Q: Which surface of the target does this antibody Fv cover?

A: On this heavy metal transport/detoxification protein from Ectothiorhodospira, it covers two helical stretches and the neighbouring loops. All structures and binding effects discussed here are computed, not measured.

Q: The target sequence is: MSITLTLSNIQCGACANSIKKGLGQLPGVGQVDVDVATGNVTVDADPALRDTLVERLTELGFPEKNG

The starting design is: VH: EVQLVQSGAEVKKPGSSVKVSCKASGGTFSNSSFSWVRQAPGQGLEWMGGISYYWVDTNYAQKFQGRVTITADESTSTAYMELSSLRSEDTAVYYCARREYRNKKASDSWGQGTLVTVSS VL: NFMLTQPHSVSESPGKTVTISCTRSSGDPFILLVYWYQQRPGSAPTTVIYRTYNRQSGVPDRFSGSIDSSSNSASLTISGLKTEDEADYYCQSIDALLLVKVFGGGTKLTVL

Numbering runs sequentially along each chain, not by an antibody scheme. Does heavy Trp55Gln, in CDR-H2, make this a weaker binder?

A: Yes, it is predicted to be far weaker. The tryptophan rests against target Leu26, Glu55 and Arg56, whereas the glutamine variant cannot be placed reliably. A flexible amide probably cannot replace the broad ring surface. The start remains the incumbent, the best design so far.

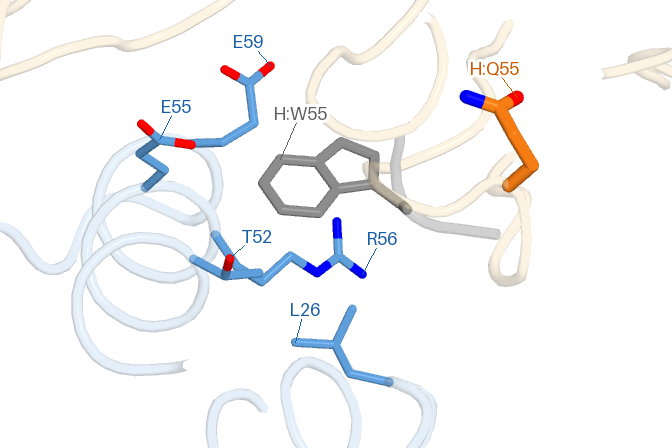
Heavy Trp55Gln, with the old side chain gray, the new one orange, and target Leu26, Thr52, Glu55, Arg56 and Glu59 blue. Only one of the repeated predictions is pictured each time, with dashes for its possible hydrogen bonds; the description keeps to bonds found in a majority of the models.

Q: Explain what heavy Val56Lys, next door, does to binding.

A: It leaves predicted binding about the same. Both side chains lie against target Pro27, so lysine's hydrocarbon stem may stand in for valine. Light Arg51 gains a salt bridge to target Glu55, but the incumbent stays.

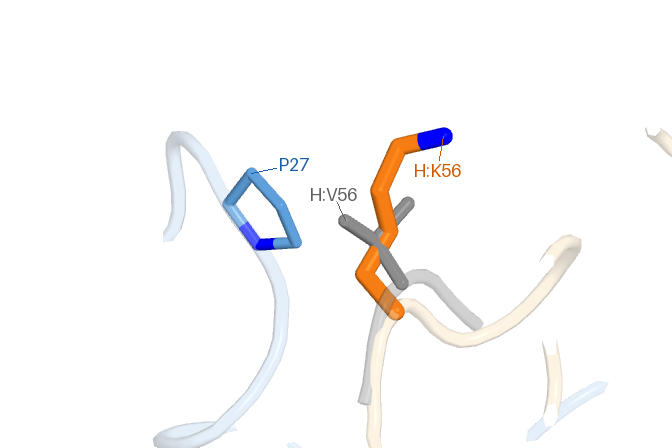
Heavy Val56Lys beside target Pro27.

Q: For the heavy Trp55Phe variant, which way does binding move, if at all?

A: Sharply upward, in the prediction. Phenylalanine keeps the contacts with target Glu55 and Arg56 and exchanges Leu26 for Thr52. Heavy Asp57 and Asn59 gain hydrogen bonds to target Gln25, and light Arg51 pairs with target Glu55, though heavy Tyr54 loses its hydrogen bond to that glutamate. The smaller ring may let the loop settle better against the helices. This variant becomes the incumbent.

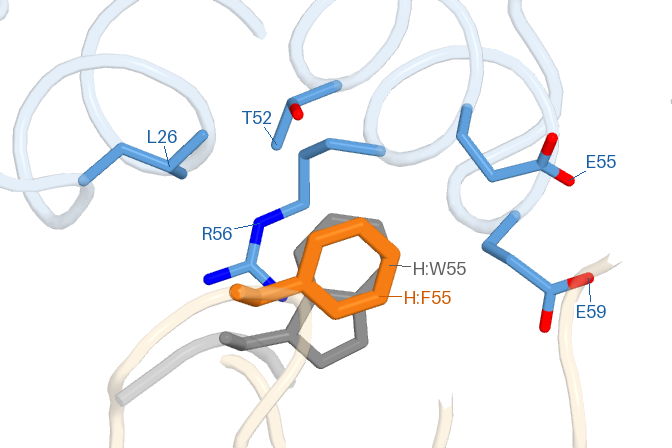
Heavy Trp55Phe among target Leu26, Thr52, Glu55, Arg56 and Glu59.

Q: What does heavy Asn103Gly, in CDR-H3, do to binding?

A: It weakens predicted binding, so it is dropped. The asparagine has no lasting contact with the target, and glycine only grazes target Glu55. The contacts do not explain the loss, though glycine may make the loop too flexible.

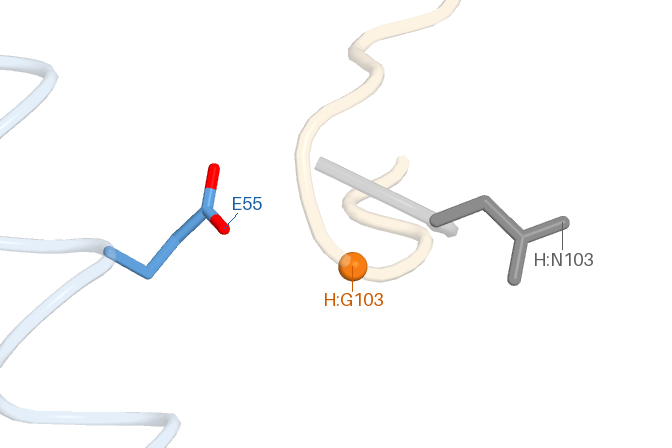
Heavy Asn103Gly near target Glu55.

Q: Which binds more tightly, the incumbent or the heavy Arg99Tyr variant, also in CDR-H3?

A: The incumbent is predicted to. Its arginine forms a salt bridge with target Glu59, while tyrosine finds no stable partner on the target. Light Tyr35 and Arg51 also lose their bonds to that glutamate. New links from heavy Tyr101 to target Glu59 and heavy Arg102 to target Asp51 apparently cannot make up for the disrupted network.

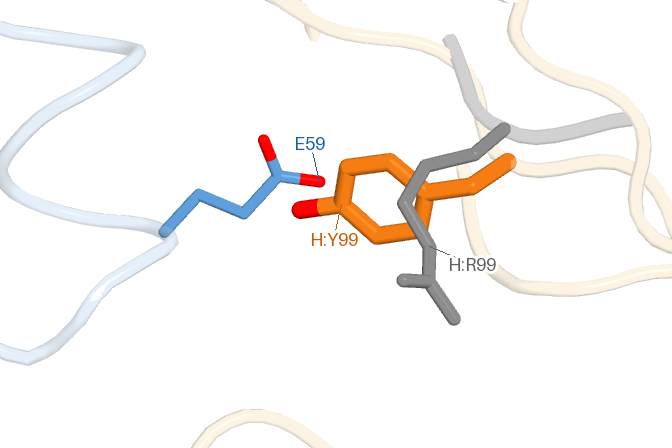
Heavy Arg99Tyr beside target Glu59.

Q: Does heavy Phe55Lys make the antibody a weaker binder?

A: Yes, the modelled binding is far weaker. The ring sits against target Thr52, Glu55 and Arg56, and with lysine no dependable arrangement emerges. Lysine lacks a flat packing face, and its charge may be unwelcome beside target Arg56. Phenylalanine stays.

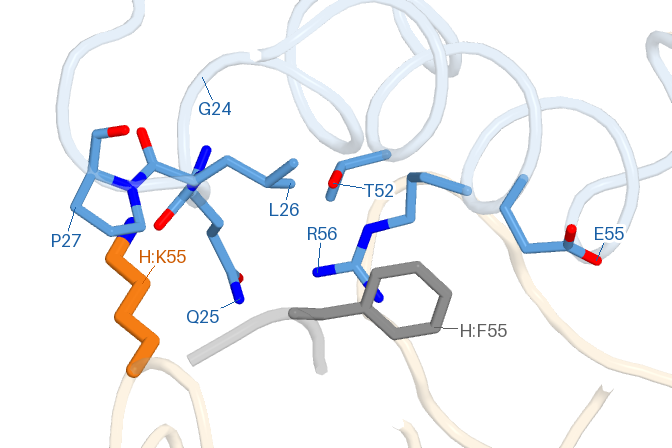
Heavy Phe55Lys laid onto the incumbent's pose, with target residues including Leu26, Thr52, Glu55 and Arg56.

Q: Explain the effect of heavy Tyr101Phe, in CDR-H3.

A: Computed binding is essentially unchanged, and the incumbent stands. Either ring leans on target Glu55 and Glu59, which suggests that the hydroxyl adds little.

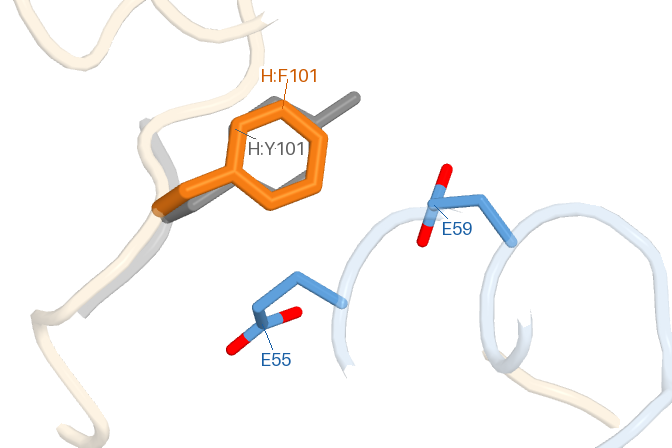
Heavy Tyr101Phe with target Glu55 and Glu59.

Q: For heavy Asn31Arg, in CDR-H1, what is the direction of any change?

A: Upward: predicted binding improves. Neither residue keeps a steady hold on the target. Light Leu99 gains a contact with target Lys21, but nothing at the mutated position explains the result. Longer-range attraction to the target's acidic residues is one possibility. This variant, which also carries heavy Trp55Phe, is the new incumbent.

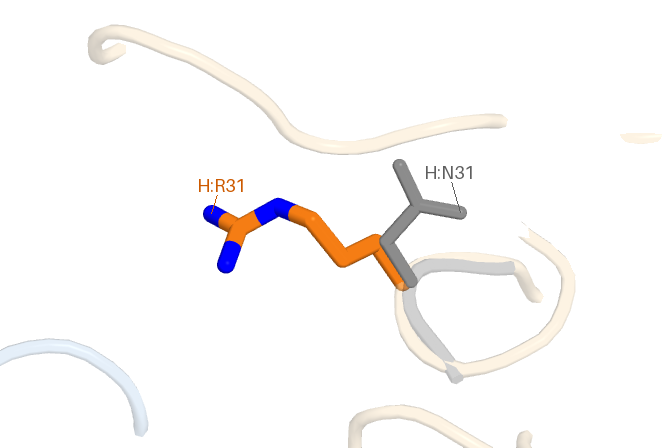
Heavy Asn31Arg, with no target residue close enough to be drawn.

Q: What does light Ile94Tyr, in CDR-L3, do?

A: It is expected to weaken binding, and is not kept. Isoleucine touches target Leu60. Tyrosine reaches target Glu59 as well, while heavy Asn59 loses its hydrogen bond to target Gln25. The bulkier ring may nudge the interface out of alignment, so touching more of the target need not help.

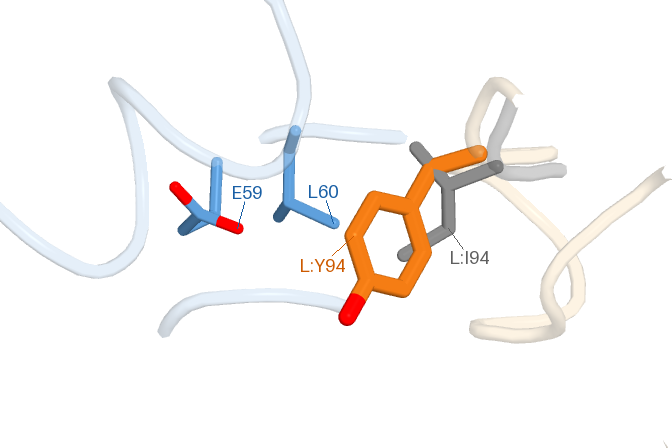
Light Ile94Tyr beside target Glu59 and Leu60.

Q: Compare the light Leu32Phe variant, in CDR-L1, with the incumbent. Which holds the target more tightly?

A: The incumbent, by prediction. Leucine nestles against target loop residues Asn9, Gly61 and Phe62, and phenylalanine keeps none of these contacts. Light Ile31 picks up target Cys15 and Phe62, but light Leu99 leaves target Lys21 and Gly22. The rigid ring seems to fit these loops less well than a branched side chain.

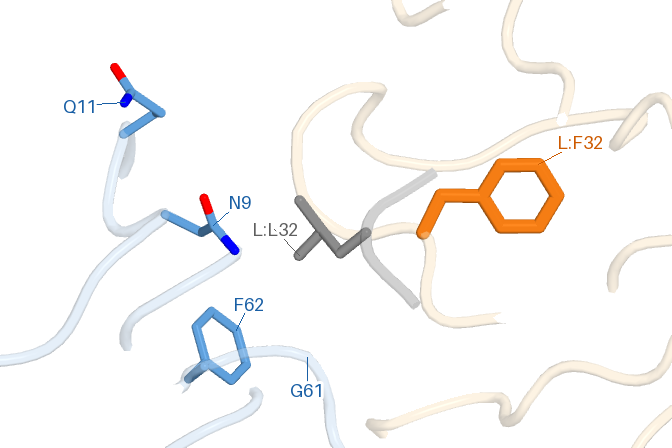
Light Leu32Phe with target Asn9, Gln11, Gly61 and Phe62.

Q: Does light Phe30His, in the same loop, weaken the binder?

A: No, modelled binding is about level, and the incumbent remains. Phenylalanine only brushes target Gln11, whereas histidine rests against it and forms a hydrogen bond. That gain may be offset as heavy Asn59 lets go of target Gln25 and light Leu99 of target Leu60.

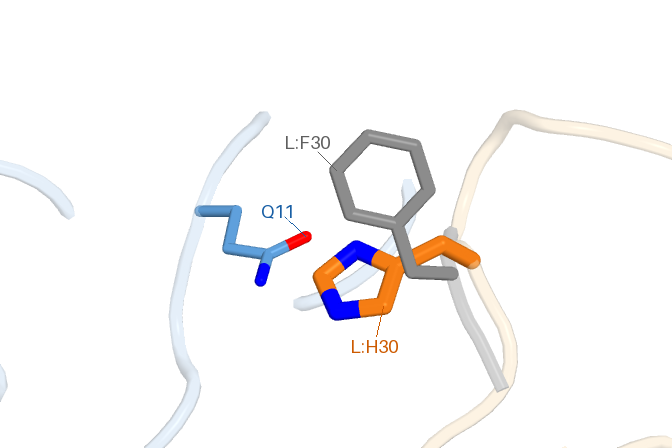
Light Phe30His beside target Gln11.

Q: Explain what heavy Phe55Leu does to binding.

A: It severely impairs predicted binding and is set aside. Phenylalanine covers target Thr52, Glu55 and Arg56, but the leucine variant's placement is too uncertain to assign contacts. Taken with glutamine and lysine, this suggests that the position needs an aromatic ring, and that hydrophobicity alone is not enough.

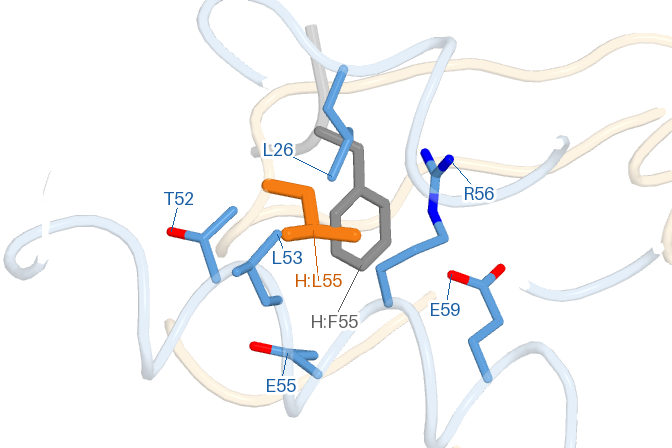
Heavy Phe55Leu among target residues including Leu26, Thr52, Glu55 and Arg56.

Q: In which direction, if any, does heavy Tyr54Arg, in CDR-H2, shift binding?

A: Steeply downward, as computed, so tyrosine stays. Its ring lies along target Thr52 and Glu55. Arginine trades that packing for a salt bridge to target Glu55, while heavy Arg99 loses its bridge to target Glu59, light Tyr35 its packing there, and heavy Asn59 its bond to target Gln25. The new charge pair seems a poor exchange for the ring's fit.

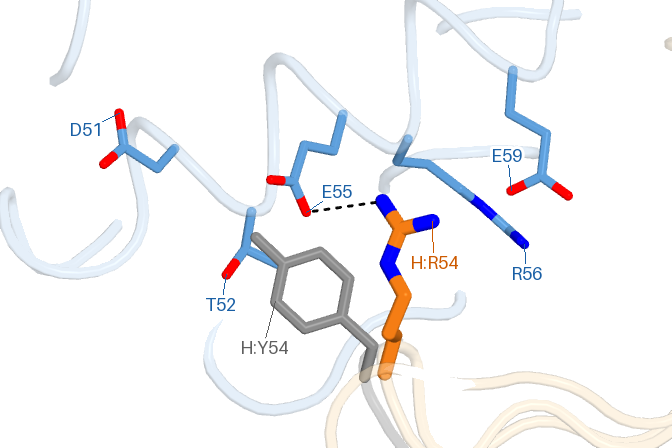
Heavy Tyr54Arg with target Asp51, Thr52, Glu55, Arg56 and Glu59.

Q: What does light Tyr35Lys, in CDR-L1, do to binding?

A: It greatly weakens predicted binding and is discarded. Tyrosine both presses against target Glu59 and hydrogen-bonds to it. Lysine makes no lasting target contact despite its complementary charge. Heavy Tyr101 gains a hydrogen bond to target Glu59, but light Arg51 loses its salt bridges to target Glu55 and Glu59, and light Leu99 leaves target Lys21. Another positive charge may crowd the arginines already gathered here.

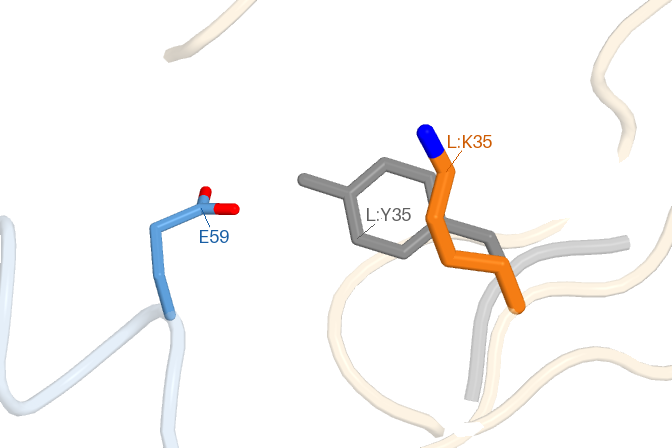
Light Tyr35Lys near target Glu59.

Q: Which is the tighter binder, the light Arg51His variant, in CDR-L2, or the incumbent?

A: Neither; the predictions look equivalent, so arginine stays. Both residues contact target Thr58, but histidine replaces the salt bridges to target Glu55 and Glu59 with a hydrogen bond to the latter. Light Ala96 and Leu99 also slip off target Leu60. New backbone hydrogen bonds linking heavy Asn103 and Lys104 to target Glu55 may compensate, along with that lysine's contact with target Val54.

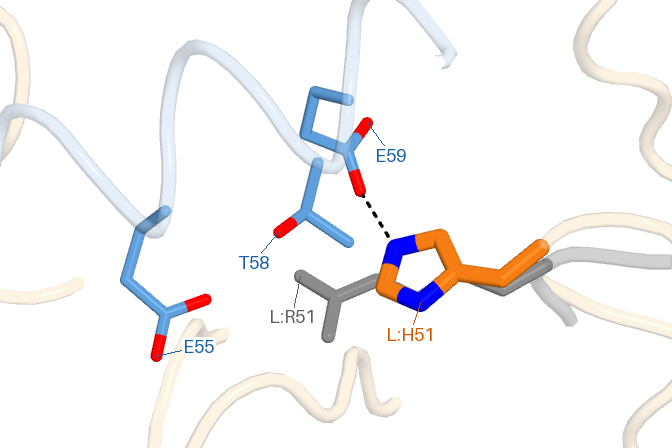
Light Arg51His with target Glu55, Thr58 and Glu59.

Q: Which design is best overall?

A: The one carrying the heavy Trp55Phe and heavy Asn31Arg mutations, which is predicted to bind far better than the start. Its sequence is: VH: EVQLVQSGAEVKKPGSSVKVSCKASGGTFSRSSFSWVRQAPGQGLEWMGGISYYFVDTNYAQKFQGRVTITADESTSTAYMELSSLRSEDTAVYYCARREYRNKKASDSWGQGTLVTVSS VL: NFMLTQPHSVSESPGKTVTISCTRSSGDPFILLVYWYQQRPGSAPTTVIYRTYNRQSGVPDRFSGSIDSSSNSASLTISGLKTEDEADYYCQSIDALLLVKVFGGGTKLTVL

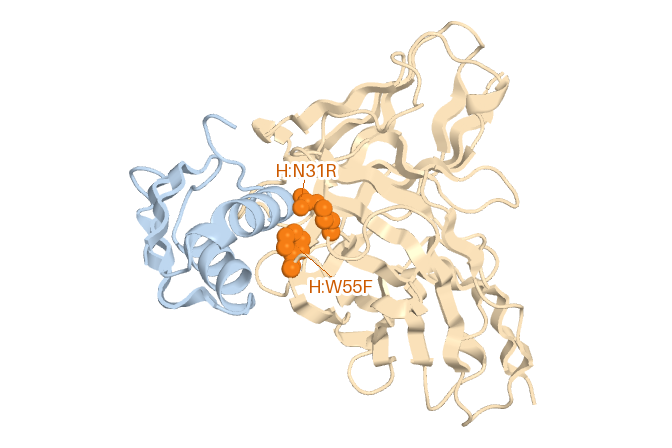
The final complex, with the target pale blue, the binder pale orange and the side chains that differ from the start as orange spheres.

Q: What does this target want from a binder?

A: The predictions favor aromatic rings against the target helix bearing Thr52, Glu55 and Arg56: tyrosine at heavy 54, and phenylalanine ahead of tryptophan at heavy 55. Around target Glu59, they favor a salt bridge from heavy Arg99 and a hydrogen-bonding ring at light Tyr35. Branched aliphatic side chains suit light 32, against the target loops, and light 94, against target Leu60. Arginine is preferred at heavy 31 despite making no steady contact, while heavy 56 and 101 and light 30 and 51 tolerate the alternatives tried.

They disfavor non-aromatic residues at heavy 55, bulky rings at light 32 and 94, and glycine at heavy 103. They also argue against trading a well-seated ring for a positive charge merely because a target glutamate is nearby.